# Side-chain replacements in a minibinder for an exonuclease V subunit

The target is a bacterial exonuclease V subunit.

Target sequence: MLNTLVEEEDAERLFRRFRAAGELPYGAFGEICWDAQRQEMQQLASRVIACRKPSQSLEVDLLCNGVQLTGWLPQVQEDGLLRWRPSLISVAQGVQLWLEHLVYCASGGSGESRLFLRKEGEWRFPPLDKAQAIALPGATD

Starting binder sequence: SFLYRMFMAFIMPAKAQIKFFKELKEEALNDKEKMKKVIEFLEAYLPNEKIFAILNKFTEKEAKKPRKAFRKVIKELKKELKKN

Modelled complex:
């Protein structure tokens, strides 16, 4: 639902799909429940869309203490990582974004990473220089 | 904030990380919500600890001690939460 709203899909069509799949209560109660969820997801989508820019995958090729970390970091914008989830905020989601943010910064990223969640939930990590993200012994403050 | 301190701890040297979480455990003992957050944080960290160790430039020997210490902190906090 949230990704669909971010992609500007018709909310009425989406509601019919959820009802048909048994995701909502029947009748007028189902319509009230859908309207509340739709409004919350639209508010969340608006927060995401306000920050959304063209994105691309960033190649990760890091050599840390003789160990090679390789791969791809998806959905990287010019101003950082942008993520969103249709769930309530949790510490575990913060840890996952933090890991991606450290990899992004170590790969040369200079932006701020954000994760938008339900009920105004947000994880937000400031730009870190490459030395801090790779973490040198004694580098704290 | 209490949560932000935990994130910043993972860019510290291995000995400092261990000391930080041992002290944070003691700070959290009188606050069930803090204990739960420390447990949740460390449980999310441990499946990814190899990547964090790489980014911290830890040797395999250096990575063993924080891993062991963090599991002990989790175990002790879970035990304390059961006492009510």
């Amino acid at each position: 639902m949230l990704n669909t709203l971010v992609e500007e899909e018709d909310a009425e069509r989406l509601f019919r799909r959820f009802r048909a799949a048994g995701e909502l209560p029947y009748g007028a109660f189902g319509e009230i429940c859908w309207d509340a969820q739709r409004q919350e997801m639209q508010q969340l989508a608006s927060r995401v869309i306000a920050c959304r820019k063209p994105s691309q995958s960033l190649e990760v090729d890091l050599l840390c203490n003789g160990v090679q970390l390789t791969g791809w970091l998806p959905q990287v914008q010019e101003d950082g990582l942008l993520r969103w989830r249709p769930s309530l905020i949790s510490v575990a989601q913060g840890v996952q974004l933090w890991l991606e943010h450290l990899v992004y910064c170590a790969s040369g990223g200079s932006g701020e990473s954000r994760l938008f969640l339900r009920k105004e939930g947000e994880w937000r990590f400031p730009p870190l220089d490459k030395a801090q993200a790779i973490a040198l012994p004694g580098a704290t403050d | 904030s209490f949560l932000y301190r935990m994130f910043m701890a993972f860019i510290m040297p291995a000995k400092a990380q261990i000391k930080f979480f041992k002290e944070l455990k003691e700070e959290a003992l009188n606050d069930k919500e803090k204990m739960k957050k420390v447990i949740e944080f460390l449980e999310a960290y441990l499946p990814n600890e190899k990547i964090f160790a790489i980014l911290n430039k830890f040797t395999e020997k250096e990575a063993k001690k924080p891993r062991k210490a963090f599991r002990k902190v989790i175990k002790e906090l879970k035990k304390e939460l059961k006492k009510n």

Every structure and outcome described here is a computational prediction, not a measurement.

## Trial 1: F7M

Replacing F7 in the binder's first helix with methionine gives a variant far inferior by the score. The phenyl ring lies against target G94, V95, W98, W123 and F125, while the variant has no reliably predicted binding position. In this sequence, a flexible chain may anchor that nonpolar patch less well than a rigid ring.

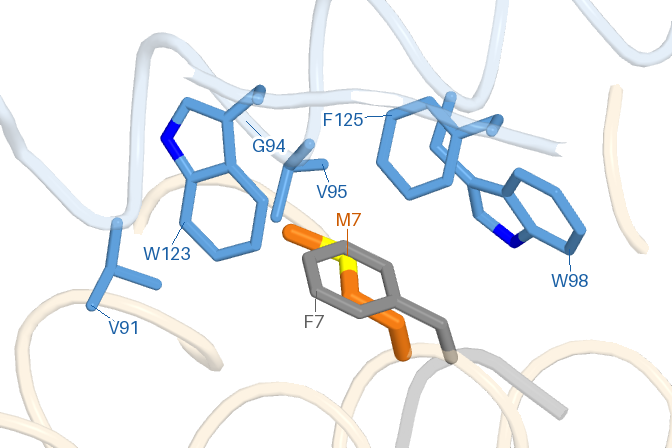
F7M, with the old side chain gray, the new one orange, and target residues including W98, W123 and F125 blue. These views use one predicted model apiece and draw its polar contacts as dashes; the text follows the consensus of the predictions, so the two can differ.

## Trial 2: P13F

P13F, in a binder loop, is also far inferior by the score. Proline makes no lasting target contact, whereas phenylalanine reaches target G138. The added contact does not explain the decline; proline's rigidity may help shape the loop.

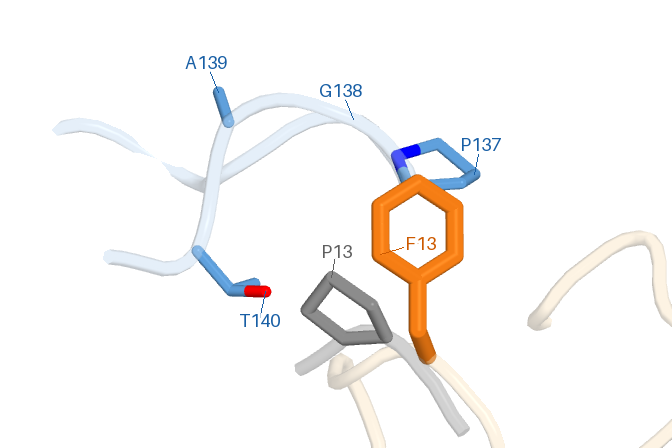
P13F near target P137, G138, A139 and T140.

## Trial 3: L55E

With L55E in helix 4, the design is far inferior by the score. Leucine rests against target L102 and V103, and with glutamate the binder cannot be placed confidently. Burying a charge among these nonpolar side chains is probably costly.

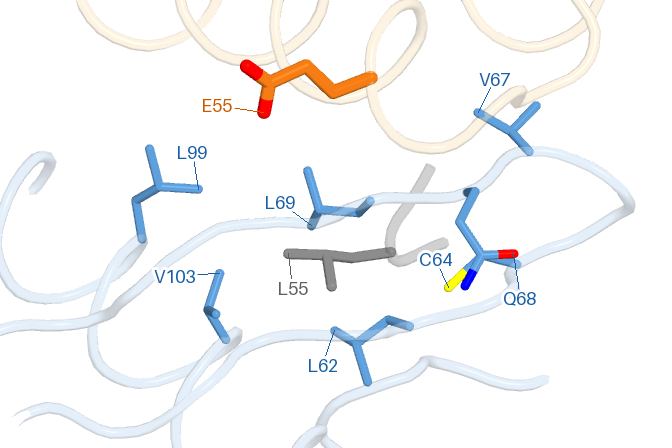
L55E overlaid on the parent's pose, near target L69, L99 and V103.

## Trial 4: F20A+K37D

The pair F20A+K37D is superior by the score and enters the parent sequence, the best design so far. Position 20, in helix 2, has no steady target contact before or after. In helix 3, K37 only grazes target V91, while the shorter D37 packs against it, and binder E40 gains contact with target A92. A closer fit here may help, although neither replacement is tested alone.

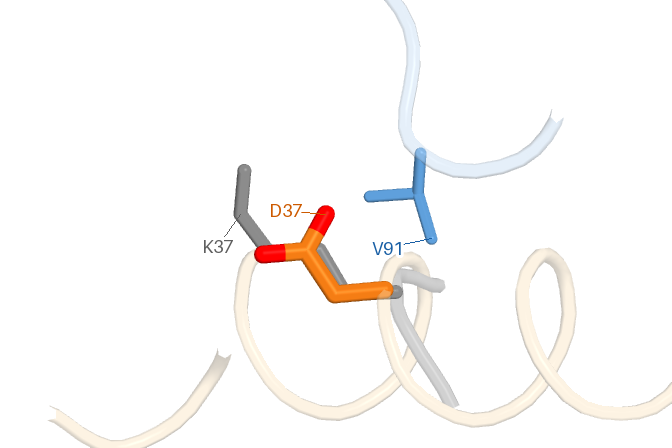
K37D beside target V91.

## Trial 5: K57G

K57G, in the loop after helix 4, proves superior by the score and is carried forward. Lysine only brushes target C64 and N65. Glycine makes a backbone hydrogen bond to N65 as binder F58 loses its own, and binder L55 gains contact with target L69. Glycine's backbone freedom may let the loop settle more comfortably.

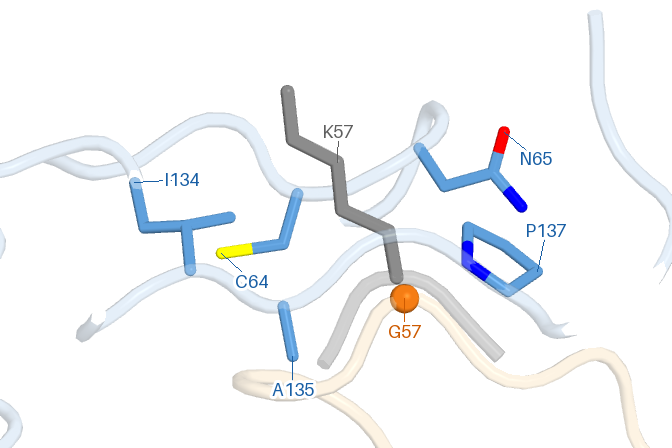
K57G near target C64, N65 and I134.

## Trial 6: L3Q

By the score, L3Q in helix 1 is far inferior. Leucine contacts target W123, whereas the glutamine variant yields no dependable complex. A polar amide is probably a poor partner for the largely nonpolar indole ring.

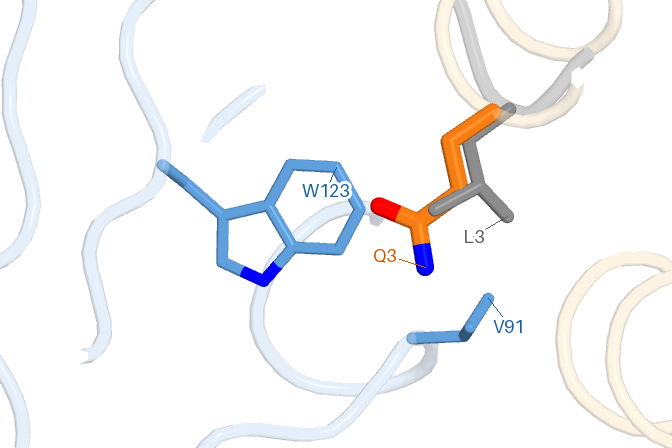
L3Q overlaid on the parent's pose, beside target V91 and W123.

## Trial 7: F7Y

Adding a hydroxyl through F7Y leaves the design inferior by the score. Tyrosine keeps all of phenylalanine's contacts and adds hydrogen bonds to the backbone of target V91 and V95, but binder L55 loses target L102. The new bonds may not repay the cost of stripping water from the hydroxyl and disturbing packing elsewhere.

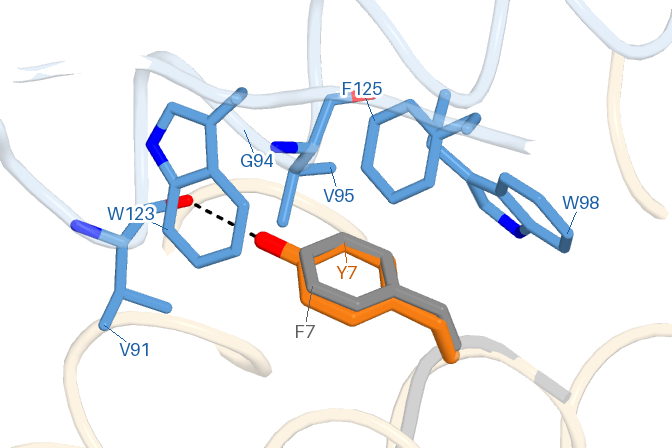
F7Y among target V91, V95, W98, W123 and F125.

## Trial 8: P66V

The helix 5 replacement P66V is inferior by the score. Neither residue has a steady target contact, though binder L55 loses its contact with target L69. The effect is presumably indirect, perhaps through the binder's fold.

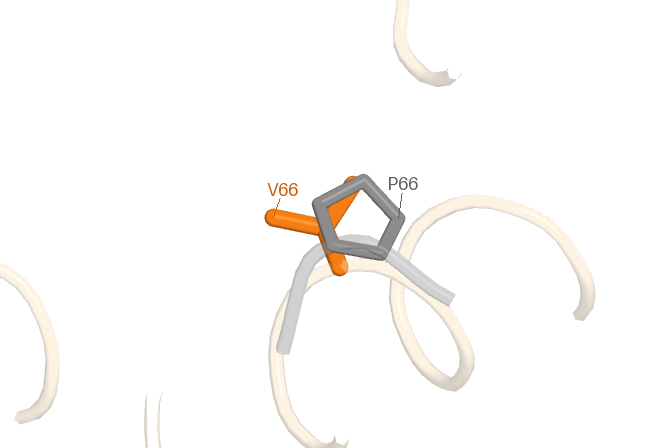
P66V, with no target residue close enough to draw.

## Trial 9: F41W+E62A

Together, F41W+E62A are far inferior by the score. In the parent sequence, F41 of helix 3 sits against target V91 and V95, and E62 of helix 5 skims target G138 and A139. The variant has no convincing placement. Tryptophan may be too bulky for the site, but E62A could also contribute.

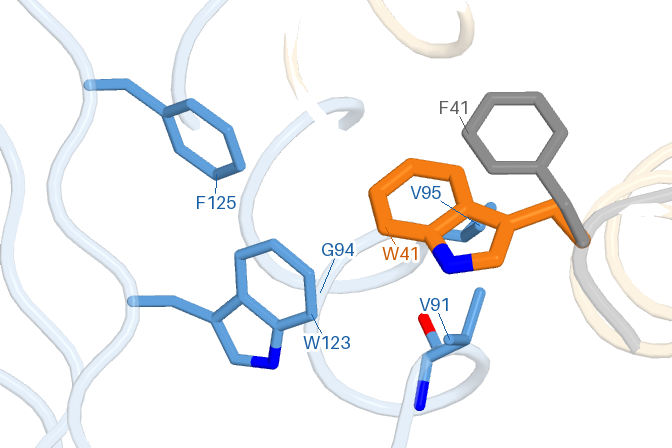
F41W overlaid on the parent's pose, near target V91, V95 and W123.

## Trial 10: F7M+E40D

The combination F7M+E40D is inferior by the score. This time methionine preserves the contacts of F7. In helix 3, E40 packs against target V91 and A92 and hydrogen bonds to their backbone, while D40 retains only the V91 packing. Aspartate is plausibly too short to make those bonds. Binder Y4 and L55 also lose target P126 and L102, respectively.

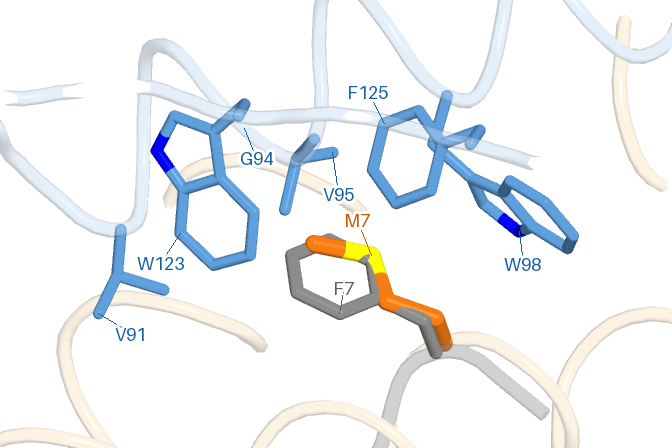
F7M among target V95, W98, W123 and F125.

## Trial 11: F10L+A53Y

F10L+A53Y gives a design superior by the score, and both replacements join the parent sequence. Position 10, in helix 1, grazes target W98 with either side chain, and position 53, in helix 4, has no stable target contact. Binder L55 loses target V103. These contacts do not explain the improvement.

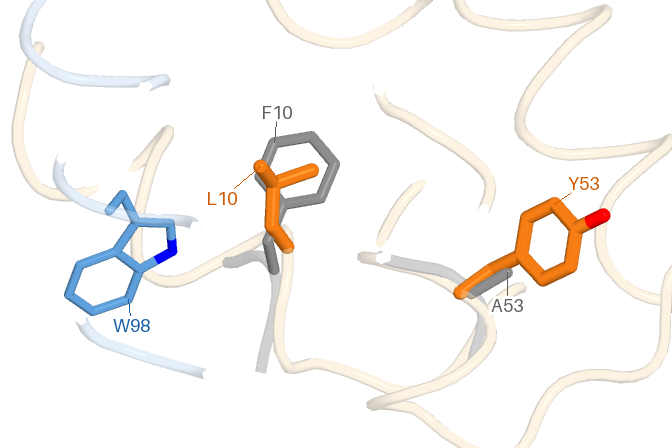
F10L+A53Y, shown with target W98.

## Trial 12: L3Y+L55M

L3Y+L55M is about level with the parent sequence by the score and is not kept. Y3 packs against target V91 and W123, which L3 now only brushes. M55 keeps target L102, trades L69 for V103, and forms a hydrogen bond between its backbone and that of target A135. Binder E40 also gains a hydrogen bond to target S90. Both larger side chains seem tolerated, but extra contacts need not improve a design.

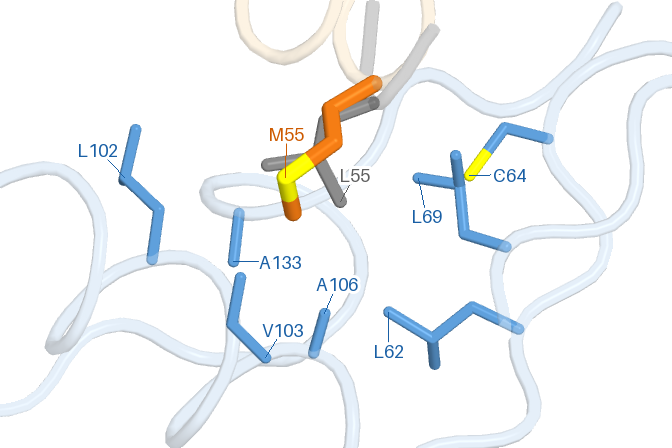
L55M among target L69, L102, V103 and A106.

## Trial 13: E40W+N48S

The variant E40W+N48S is far inferior by the score. The binder adopts a different pose: W40 meets target V48, R52, Q75 and W84, where E40 met V91 and A92. Loop residue N48 lightly touches target Q96 and L99, whereas S48 hydrogen bonds to target E100. Losing glutamate's bonds to the target backbone may release the original pose, though N48S could share responsibility.

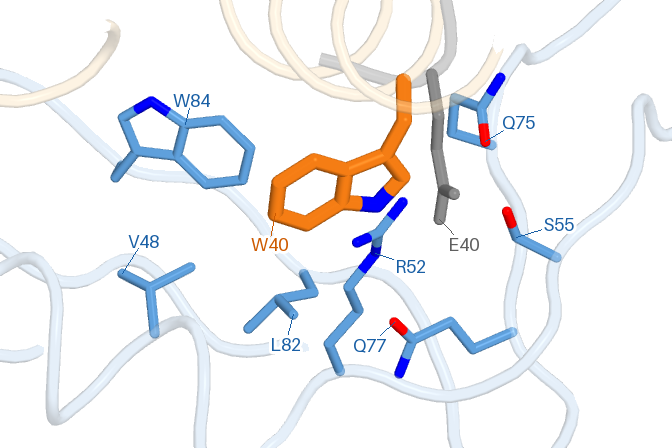
E40W with the old binder overlaid on the new pose, near target V48, R52, Q75 and W84.

## Trial 14: E40P+A44I

Changing helix 3 with E40P+A44I makes the design far inferior by the score. E40 bonds to the target backbone and A44 fits against target A92 and V95, but the variant has no trustworthy pose. Proline removes the carboxylate and may distort the helix, while isoleucine may crowd alanine's space. Either could account for the result.

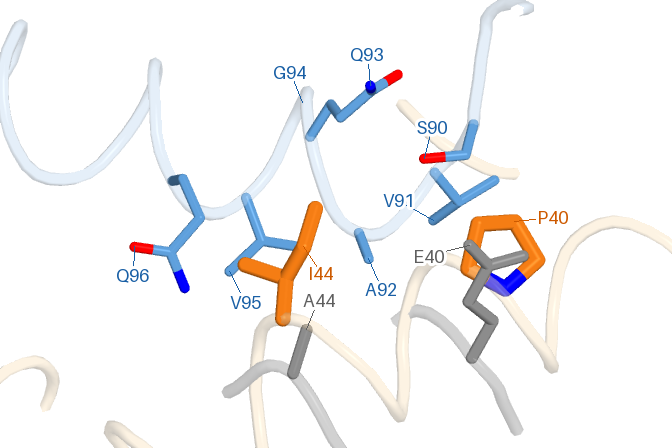
E40P+A44I overlaid on the parent's pose, near target V91, A92 and V95.

## Trial 15: F7M

In the current parent sequence, F7M is roughly neutral by the score, and F7 stays. Methionine keeps the same packing and the backbone hydrogen bond to target W98. Binder Y4 leaves target P126 for W123 and F125 and bonds to the backbone of target R124, which may compensate for the missing ring. The contrast with trial 1 shows that the surrounding sequence matters. It also casts suspicion on E40D in trial 10, although the parent sequences differ.

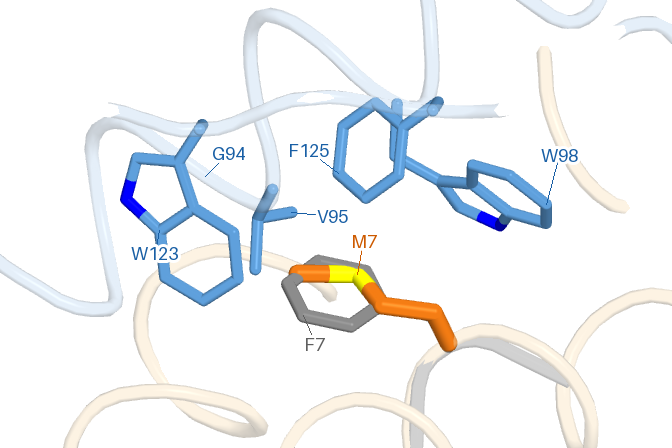
F7M beside target G94, V95, W98, W123 and F125.

## Trial 16: F41K+I51V

By the score, F41K+I51V is far inferior. F41 covers target V91 and V95, and I51 in helix 4 contacts target L99; the variant cannot be positioned reliably. Lysine probably brings an unwelcome charge to the target valines, and shortening I51 may add to the loss.

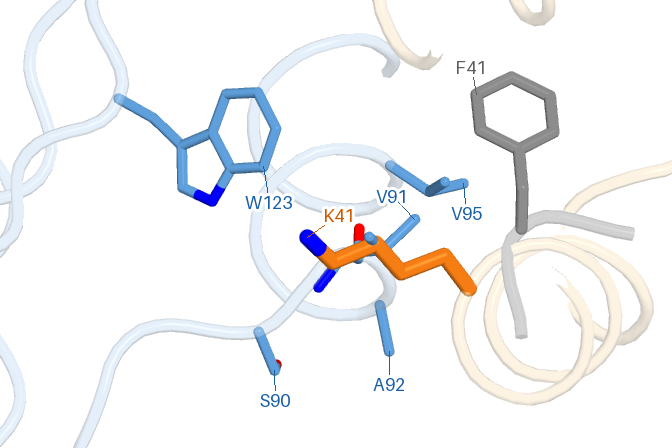
F41K overlaid on the parent's pose, near target V91 and V95.

## Trial 17: F41Y+L55V

F41Y+L55V likewise comes out far inferior by the score. Y41 still contacts target V91 and V95, and V55 keeps target L102 while exchanging L69 for V103. Binder T59 gains target N65, and binder Y4 loses target P126. These modest shifts hardly explain so large a decline. A buried hydroxyl or valine's low helix propensity might contribute.

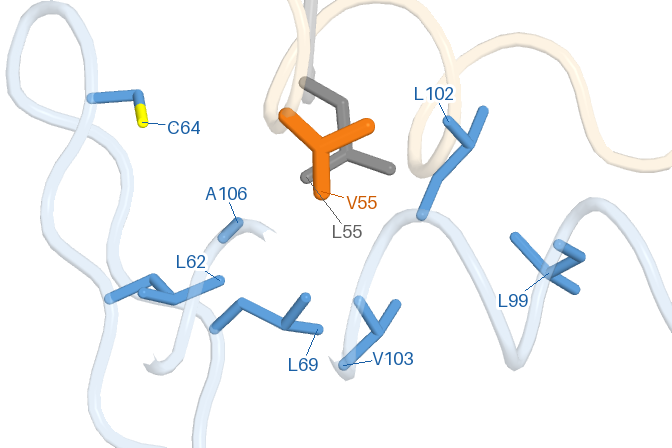
L55V among target L69, L102 and V103.

## Trial 18: L10I+F52S

With L10I+F52S, the design is essentially unchanged by the score, and the parent sequence stands. I10 packs against target W98, which L10 only grazes. F52 spans target V95, W98, L99 and L102, whereas S52 scarcely reaches the two leucines. Binder Y45 takes over from I51 at target L99, and binder L55 regains target V103. This repacking may offset the lost ring in helix 4.

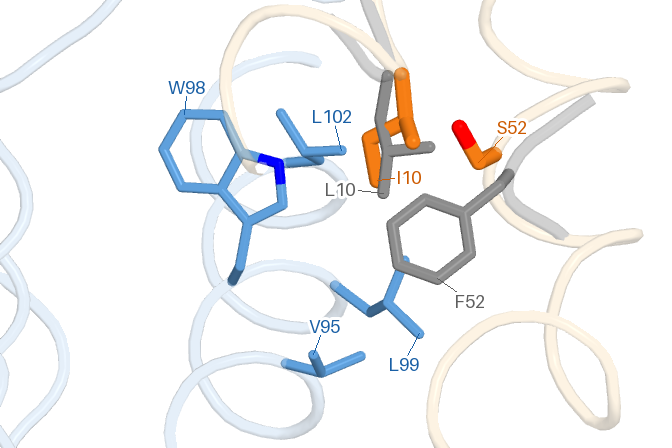
L10I+F52S near target V95, W98, L99 and L102.

## The design with F10L+F20A+K37D+A53Y+K57G

The best design is the parent sequence established in trial 11, which is far superior to the start by the score and has a confidently predicted interface.

Final binder sequence: SFLYRMFMALIMPAKAQIKAFKELKEEALNDKEKMKDVIEFLEAYLPNEKIFYILNGFTEKEAKKPRKAFRKVIKELKKELKKN

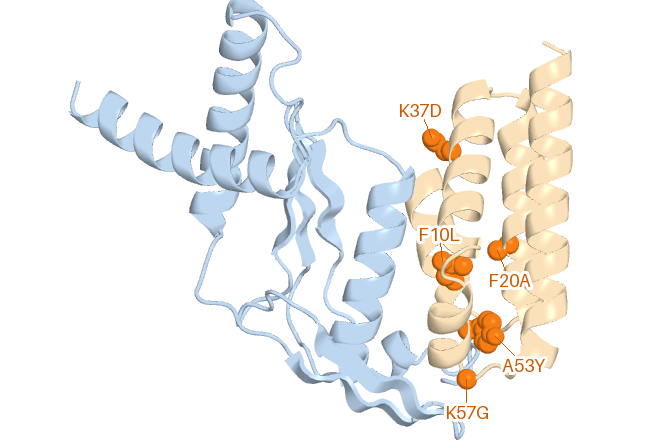
The final complex, with the target pale blue, the binder pale orange and side chains that differ from the start as orange spheres.

The predictions favor a binder that covers the target's nonpolar surface around V91, V95, W98, L99 and L102 with hydrophobic side chains. Binder F7 lies against target W98, W123 and F125, supported by binder Y4, M8 and I11. Methionine can stand in at position 7 in some sequence contexts. Helix 3 does best with phenylalanine at 41, a small alanine at 44, and a glutamate at 40 long enough to bond to the backbone of target V91 and A92, although these preferences come from paired replacements.

In helix 4, I51, F52 and I54 extend the nonpolar face, though F52 can give way to serine alongside L10I. Position 55 suits leucine or, with L3Y, methionine. Glycine at 57 is favored beside target N65, and D37 is favored in combination with A20.

The predictions disfavor glutamine at binder position 3, tyrosine at 7, a negative charge at 55, and the tested replacements of P13 and P66. Every variant that alters E40 or F41 also fares worse, so both are best preserved.